# Design review: a nanobody against the phage XkdN-like protein

The target is the phage XkdN-like protein, possibly a single domain of it, and the binder is a nanobody of 113 residues. Both chains are numbered sequentially as shown, not by an antibody scheme.

Target sequence: MNMVDRLLKADVVNKLAERPEKKVKMERLSKLFGFDFIITLRAIDPERYADIQKMAVDFTNGSADNIDIYQMQTQTLLAGIADPDLKNKDLLEKFGAVLPGDIIRKLFLAGEIADLTAQITELNGYTTQEKADKAVKN

Starting design: QVQLQESGGGLVQAGGSLRLSCAASGNIFRLDAFGWYRQAPGKEREFVAAITSGGSTKYADSVKGRFTISRDNAKNTVYLQMNSLKPEDTAVYYCASFLRGYWGQGTQVTVSS

Predicted structure:
Amino acid sequence: MNMVDRLLKADVVNKLAERPEKKVKMERLSKLFGFDFIITLRAIDPERYADIQKMAVDFTNGSADNIDIYQMQTQTLLAGIADPDLKNKDLLEKFGAVLPGDIIRKLFLAGEIADLTAQITELNGYTTQEKADKAVKN
Amino acid sequence: QVQLQESGGGLVQAGGSLRLSCAASGNIFRLDAFGWYRQAPGKEREFVAAITSGGSTKYADSVKGRFTISRDNAKNTVYLQMNSLKPEDTAVYYCASFLRGYWGQGTQVTVSS
């Protein structure tokens, strides 16, 4: 069977829509809640990064004011969490949150948001295989 | 491992030009957004310019029309072209990675009259 025949048989559309994921155990939250607090991160399309960043740049208060880096990181993390579902209505009510981004800022420390945002970005296929291979040999 | 390294600072006469570079090590450069900030002695760090992964830019009013931020994704480098320099532009200039919240160590720019 040649490559064309294989692609015609494969579920090409659904397979190509799959994005790299990784599970991350949050140590501080796990201790705080008494269970393994695990989130699933999923890679984000490059166009989504550009959109989130442009909105953060465009909507900073005042003409030459600072860039709201914290908001940019928060929105990137929100876009890259595949689990848990932060749009869950019961969670929003419990946290007293109007928007899912409010839950992120209430739940995670600023350093955790920055670290998770970096991890989501790395899922876009850069060095992940090399890092895993290197870690095994060490 | 990602690090930011600024270069290109120095002493320049008022009205002159200088080009700062920020080399980012690591392979996620093209998805990140970057900025230049500056800090003069005794003053708080202030925003200078930013560029998104899509190429959109923003400038502080004090530098608009004189400074240009750009990026080269092939070289993982962000630039700040500074023209028509004034003594009040004297400061340490810092590069920042917005998604990772990381800062370089800074490069000194001194503009003499």

Nothing described here has been made or tested in a laboratory: structures and binding effects alike are computed.

In the starting pose, the nanobody lies mainly across target helices. From CDR1, Leu31 sits among the target's Pro46, Tyr49, Thr121, Asn124 and Tyr126, and its backbone hydrogen-bonds to Gln53. From CDR2, Lys58 rests on Val57 and Ile67. From CDR3, Leu99 reaches Tyr49, Met72, Thr76 and Thr117, flanked by Phe98 near Ile67, Ile69 and Met72, and by Arg100 against Ala118. Each variant below is compared with the incumbent, the best design so far.

## CDR1 and CDR3 across the helices

The first variant combines leucine in place of Ile28, asparagine in place of Asp32, arginine in place of Gly54 and isoleucine in place of Leu99. If these mutations are made, the binder is predicted to bind the target far worse, so the start remains the incumbent. Arg54 gains a salt bridge with the target's Glu47, but Ile99 loses Tyr49 and Thr76, and the whole pose shifts. The new charge pair probably doesn't repay the disturbed packing; no single mutation can be blamed.

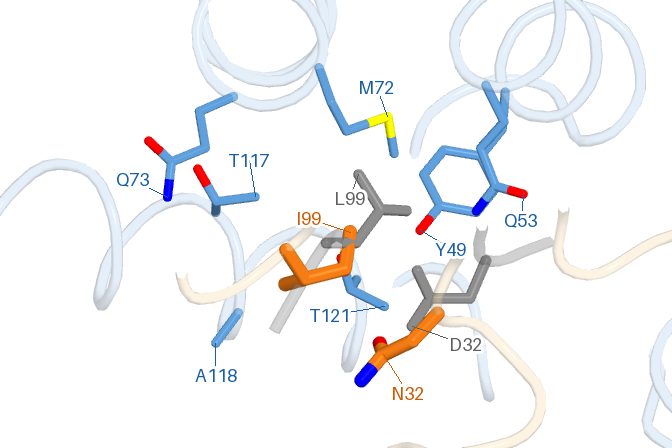
Isoleucine in place of Leu99 and asparagine in place of Asp32, near target residues Tyr49, Gln53, Met72 and Thr117; old side chains are gray, new ones orange and the target's residues blue. Throughout, dashed lines are the polar contacts of just the one model drawn; some don't hold up in repeat predictions, and the text doesn't count them.

Next come arginine in place of Leu31, serine in place of Thr52, phenylalanine in place of Leu99 and glutamine in place of Arg100. The modelled result is a far looser binder of the target than the incumbent, which stays. The model cannot place this variant reliably, so there are no new contacts to read. One plausible factor is the charge brought to position 31, where Leu31 had mostly nonpolar packing, but the four mutations are not separated.

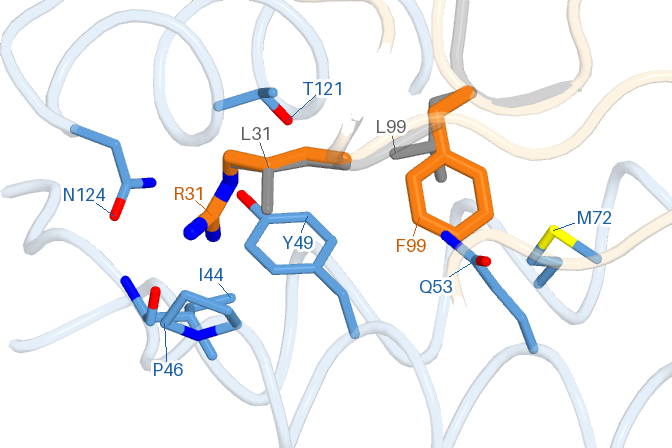
Phenylalanine in place of Leu99 and arginine in place of Leu31, laid onto the earlier design's pose, near target residues Tyr49, Met72, Thr121 and Asn124.

## The edge of CDR2, and CDR1 again

Aspartate in place of Tyr59 is a single mutation, and it is predicted to come out about level with the incumbent, which is kept. Tyr59 only grazes the target's Ala64, and Asp59 has no lasting contact at all. With so little at stake here, a change from aromatic to charged probably costs little.

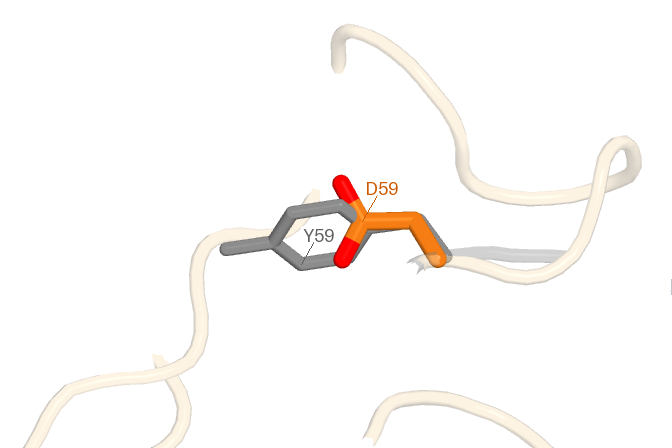
Aspartate in place of Tyr59, with no target residue close enough to be drawn.

Now threonine replaces Ile28, glutamate replaces Leu31, lysine replaces Tyr59 and leucine replaces Arg100. If all four are made, the binder is expected to bind the target far worse, and the incumbent is unchanged. Glu31 keeps Tyr49, Thr121 and Asn124 but loses Pro46 and Tyr126, while Thr28 swaps Thr121 and Glu122 for Ala118. The pose shifts too. A negative charge probably suits this partly nonpolar pocket poorly, though the blame is shared.

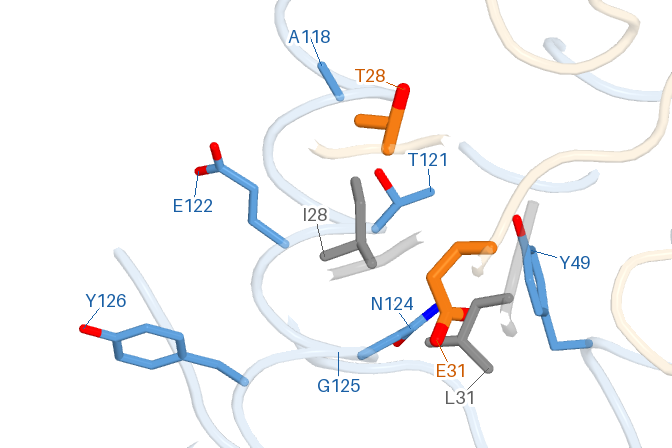
Glutamate in place of Leu31 and threonine in place of Ile28, near target residues Tyr49, Ala118, Thr121 and Asn124.

The following variant carries valine in place of Ile28, tyrosine in place of Leu31, methionine in place of Ala50 and glycine in place of Tyr59. It is modelled as a tighter binder of the target than the incumbent, and all four mutations are carried forward. Val28 adds Asn124 to its contacts, Tyr31 keeps Pro46, Tyr49 and the backbone bond to Gln53, and Met50 reaches Val57 as well as Ile67. The larger nonpolar side chain at 50 may help, but the gain belongs to the set.

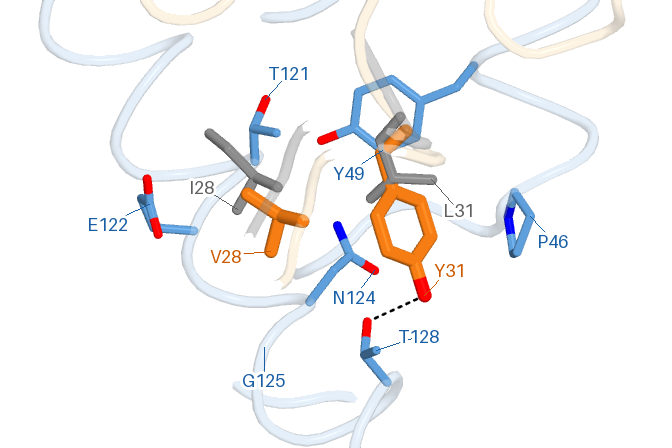
Tyrosine in place of Leu31 and valine in place of Ile28, near target residues Pro46, Tyr49, Thr121 and Asn124.

## Position 31 and the tip of CDR3

Alanine in place of Tyr31 tests one side chain alone. It is predicted to come out far behind the incumbent, which stands. Tyr31 packs against the target's Pro46, Tyr49 and Asn124; the alanine variant has no reliably modelled pose. Losing the large aromatic side chain is the likely reason.

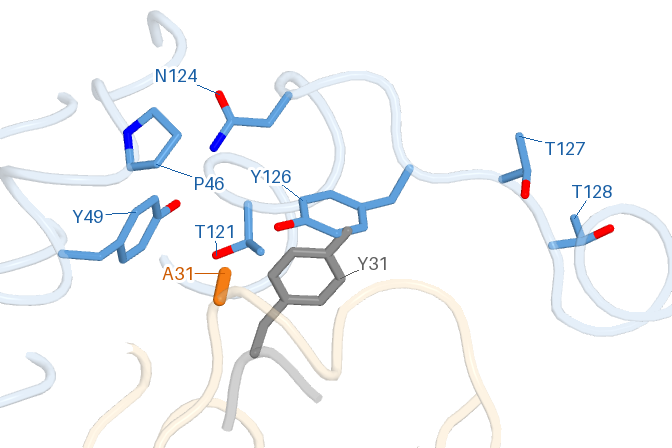
Alanine in place of Tyr31, near target residues Pro46, Tyr49, Thr121 and Asn124.

At position 100, asparagine replaces arginine. If this mutation is made, the binder is predicted to bind the target far worse, and Arg100 is retained. That is surprising on contacts alone: Arg100 only brushes Ala118 and Glu122, whereas Asn100 hydrogen-bonds to Thr121 and neighbouring Leu99 gains packing. The loss of a positive charge near the target's Glu122 may matter more than the contacts suggest.

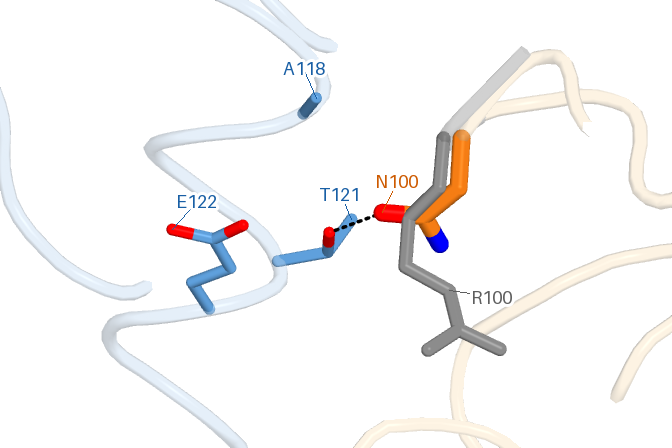
Asparagine in place of Arg100, near target residues Ala118, Thr121 and Glu122.

## The CDR2 face

Histidine in place of Met50 is evaluated next, and the resulting binder is, by prediction, far looser than the incumbent, which is kept. Met50 lies against the target's Val57 and Ile67, both nonpolar, and with His50 the model finds no dependable pose. A more polar ring is probably a poor match for that surface.

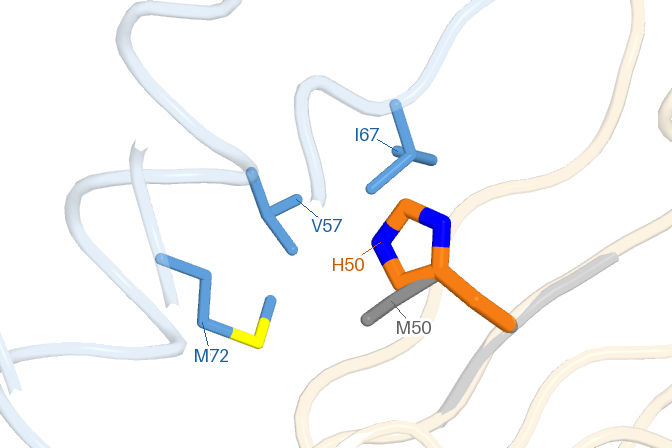
Histidine in place of Met50, laid onto the earlier design's pose, near target residues Val57, Ile67 and Met72.

Leucine in place of Lys58 is predicted to come out ahead of the incumbent, and it is carried forward. Lys58 packs on Val57, Ala64 and Ile67; Leu58 gives up Val57 but takes in Thr60 and Gly62 while keeping the other two. An uncharged, nonpolar side chain likely suits this patch better than lysine. Nearby, the binder's Lys64 side chain also gains a hydrogen bond to the backbone of Gly62.

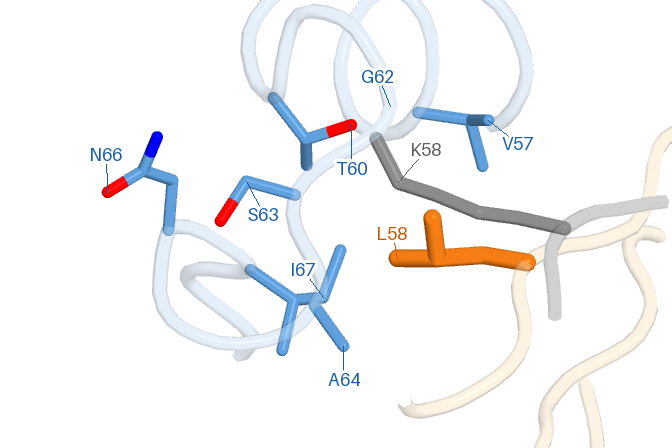
Leucine in place of Lys58, near target residues Val57, Thr60, Gly62, Ala64 and Ile67.

## All three loops together

Here serine replaces Arg30, valine replaces Tyr31, methionine replaces Leu58 and asparagine replaces Arg100. If the four are made, the binder is predicted to bind the target far worse, so the incumbent holds. Val31 loses Asn124, Met58 loses Thr60, and Asn100 loses both Thr121 and the salt bridge that Arg100 now makes with Glu122. That lost charge pair is a likely contributor, alongside the shift in pose.

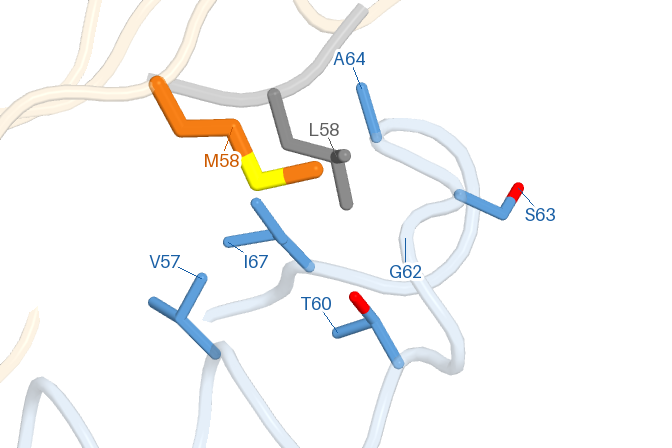
Methionine in place of Leu58, near target residues Thr60, Gly62, Ser63, Ala64 and Ile67.

Threonine in place of Asp32 is a lone mutation in CDR1, and the modelled binder is far looser than the incumbent, which remains. Asp32 barely meets the target's Gln53, and the threonine variant has no trustworthy pose. The contacts do not explain so large a loss.

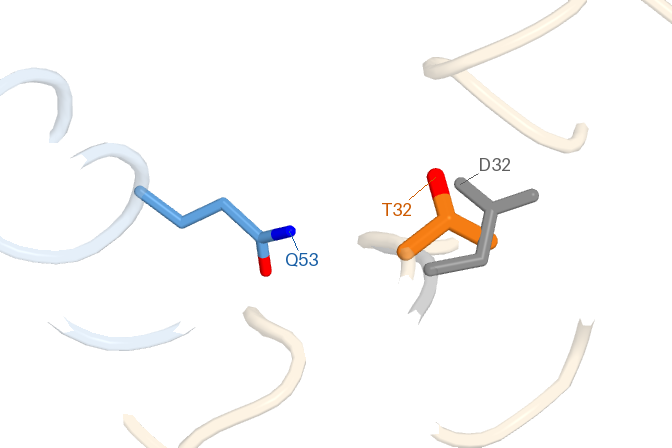
Threonine in place of Asp32, laid onto the earlier design's pose, near target residue Gln53.

Glutamine in place of Leu99 is predicted to come out about level with the incumbent, which is kept. Gln99 loses Met72 and Thr117 but gains Thr121 and a hydrogen bond to Thr76, while Tyr49 and the backbone bond to Ala118 persist. The new polar contact probably offsets the lost nonpolar packing.

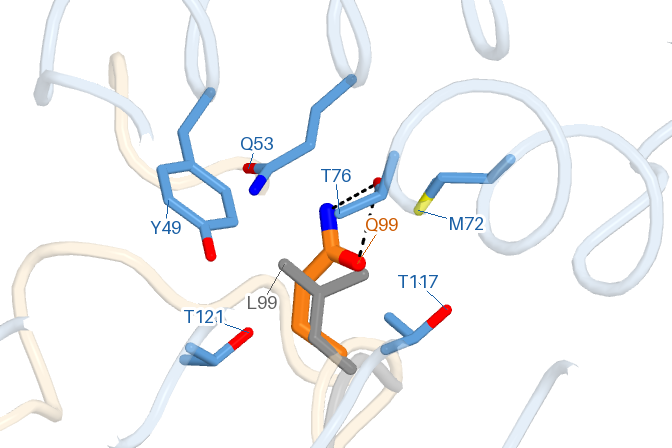
Glutamine in place of Leu99, near target residues Tyr49, Met72, Thr76, Thr117 and Thr121.

The next variant joins tyrosine in place of Gly54, isoleucine in place of Leu58, and histidine in place of both Leu99 and Arg100. If it is made, the binder is expected to bind the target far worse, and nothing is carried forward. Contacts are plentiful: His99 bonds to Gln53 and Thr76, His100 to Thr121, and Ile58 keeps all of Leu58's neighbours. But the salt bridge to Glu122 is gone and the pose shifts, which may outweigh them.

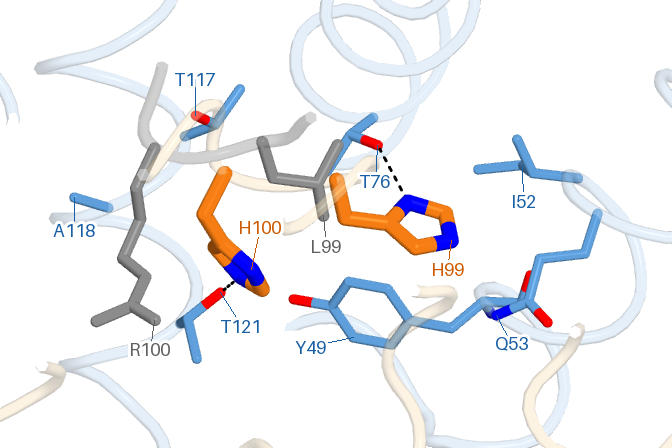
Histidine in place of Leu99 and Arg100, near target residues Tyr49, Gln53, Thr76, Ala118 and Thr121.

Then alanine replaces Val28, phenylalanine replaces Leu58, leucine replaces Phe98 and phenylalanine replaces Leu99. The resulting binder is predicted to be far looser than the incumbent, which stays. Ala28 keeps only Thr121, and Phe58 abandons Thr60, Gly62, Ala64 and Ile67 for Lys54, Val57 and Phe59. Phe58 is probably too bulky for the patch Leu58 occupies, but its share of the loss is unknown.

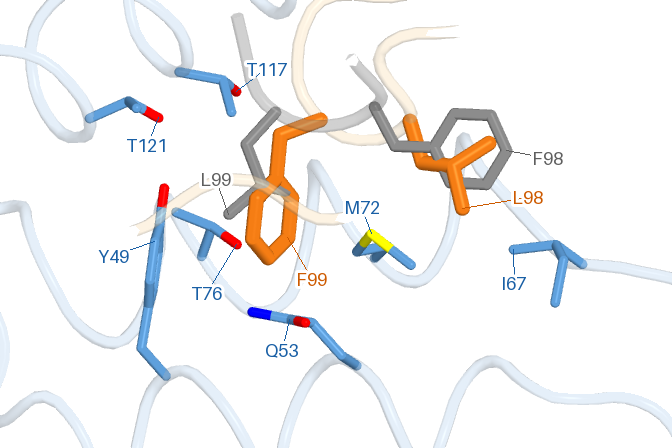
Phenylalanine in place of Leu99 and leucine in place of Phe98, near target residues Tyr49, Gln53, Ile67, Met72 and Thr117.

## Position 28 and the flanks of CDR3

Isoleucine in place of Val28 is predicted to come out behind the incumbent, so valine stays. Ile28 keeps Thr121 and Glu122 but loses Asn124. The slightly larger side chain may fit less well here.

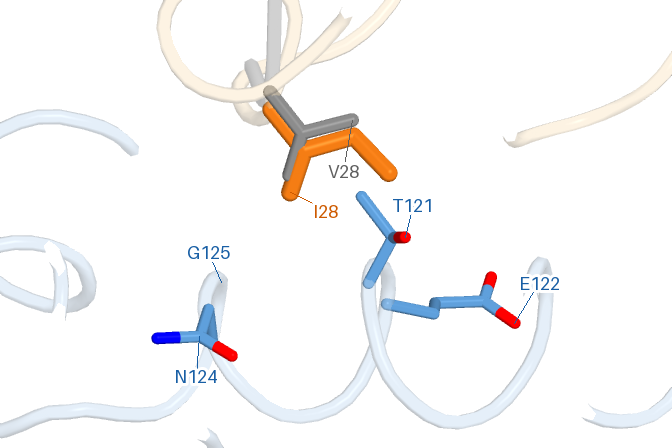
Isoleucine in place of Val28, near target residues Thr121, Glu122, Asn124 and Gly125.

With phenylalanine in place of Tyr102, the binder is predicted to bind the target about equally well, and the incumbent is unchanged. Neither side chain holds a steady contact with the target, so losing the hydroxyl probably matters little.

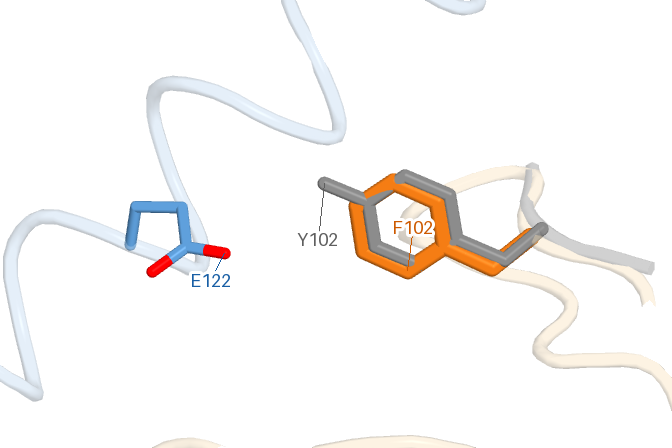
Phenylalanine in place of Tyr102, near target residue Glu122.

Isoleucine in place of Phe98 gives a modelled binder looser than the incumbent, and Phe98 is retained. Ile98 still packs on Ile69, but the backbone hydrogen bond to Gln73 disappears, as does Ala33's packing on Gln53. The aromatic ring probably helps to hold this part of CDR3 in place.

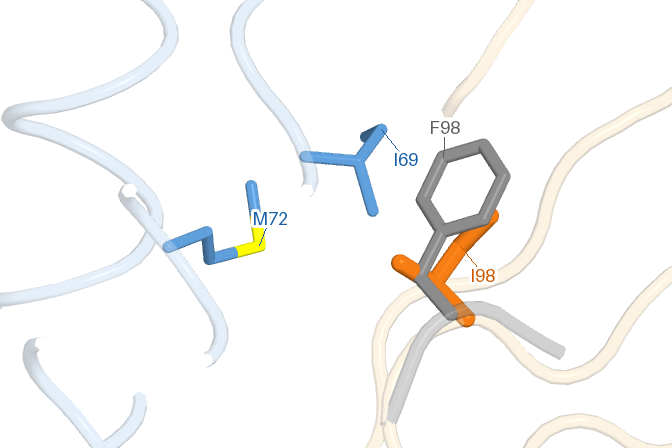
Isoleucine in place of Phe98, near target residues Ile69 and Met72.

## The resulting design

The overall best is the incumbent formed by leucine at position 58 on top of Val28, Tyr31, Met50 and Gly59. It is predicted to bind far better than the start, with a confidently modelled interface.

Final design: QVQLQESGGGLVQAGGSLRLSCAASGNVFRYDAFGWYRQAPGKEREFVAMITSGGSTLGADSVKGRFTISRDNAKNTVYLQMNSLKPEDTAVYYCASFLRGYWGQGTQVTVSS

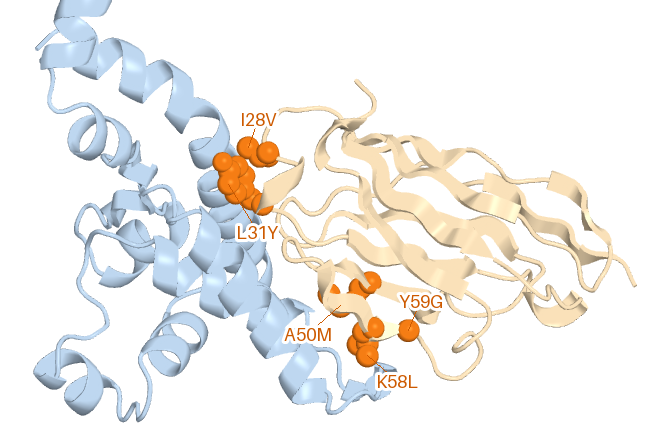
The whole final complex, with the target in pale blue, the binder in pale orange and the side chains that differ from the start as orange spheres.

## What this target wants from a binder

The predictions favor a nonpolar CDR2 face: methionine at 50 over histidine, against Val57 and Ile67, and leucine at 58 over lysine, against Thr60, Gly62, Ala64 and Ile67. Methionine, isoleucine and phenylalanine at 58 appear only in losing combinations, so their own effects are unresolved.

In CDR1, they favor a large aromatic at 31 over alanine, beside Pro46, Tyr49 and Asn124, and compact valine at 28 over isoleucine. Asp32 is best left alone, even though its contacts do not show why.

In CDR3, phenylalanine at 98 is preferred to isoleucine, and arginine at 100 to asparagine, plausibly because of Glu122. Position 99 accepts leucine or glutamine; isoleucine, phenylalanine and histidine there were never tested alone. Positions 59 and 102 look tolerant, judging by the single mutations tried.

What to avoid, then, is trimming Tyr31, placing a polar ring at 50, or removing the positive charge at 100. Charge at 31 is also suspect, though it was tried only alongside other mutations. Nor are added contacts a guarantee: several variants gain hydrogen bonds and are still predicted to bind far worse.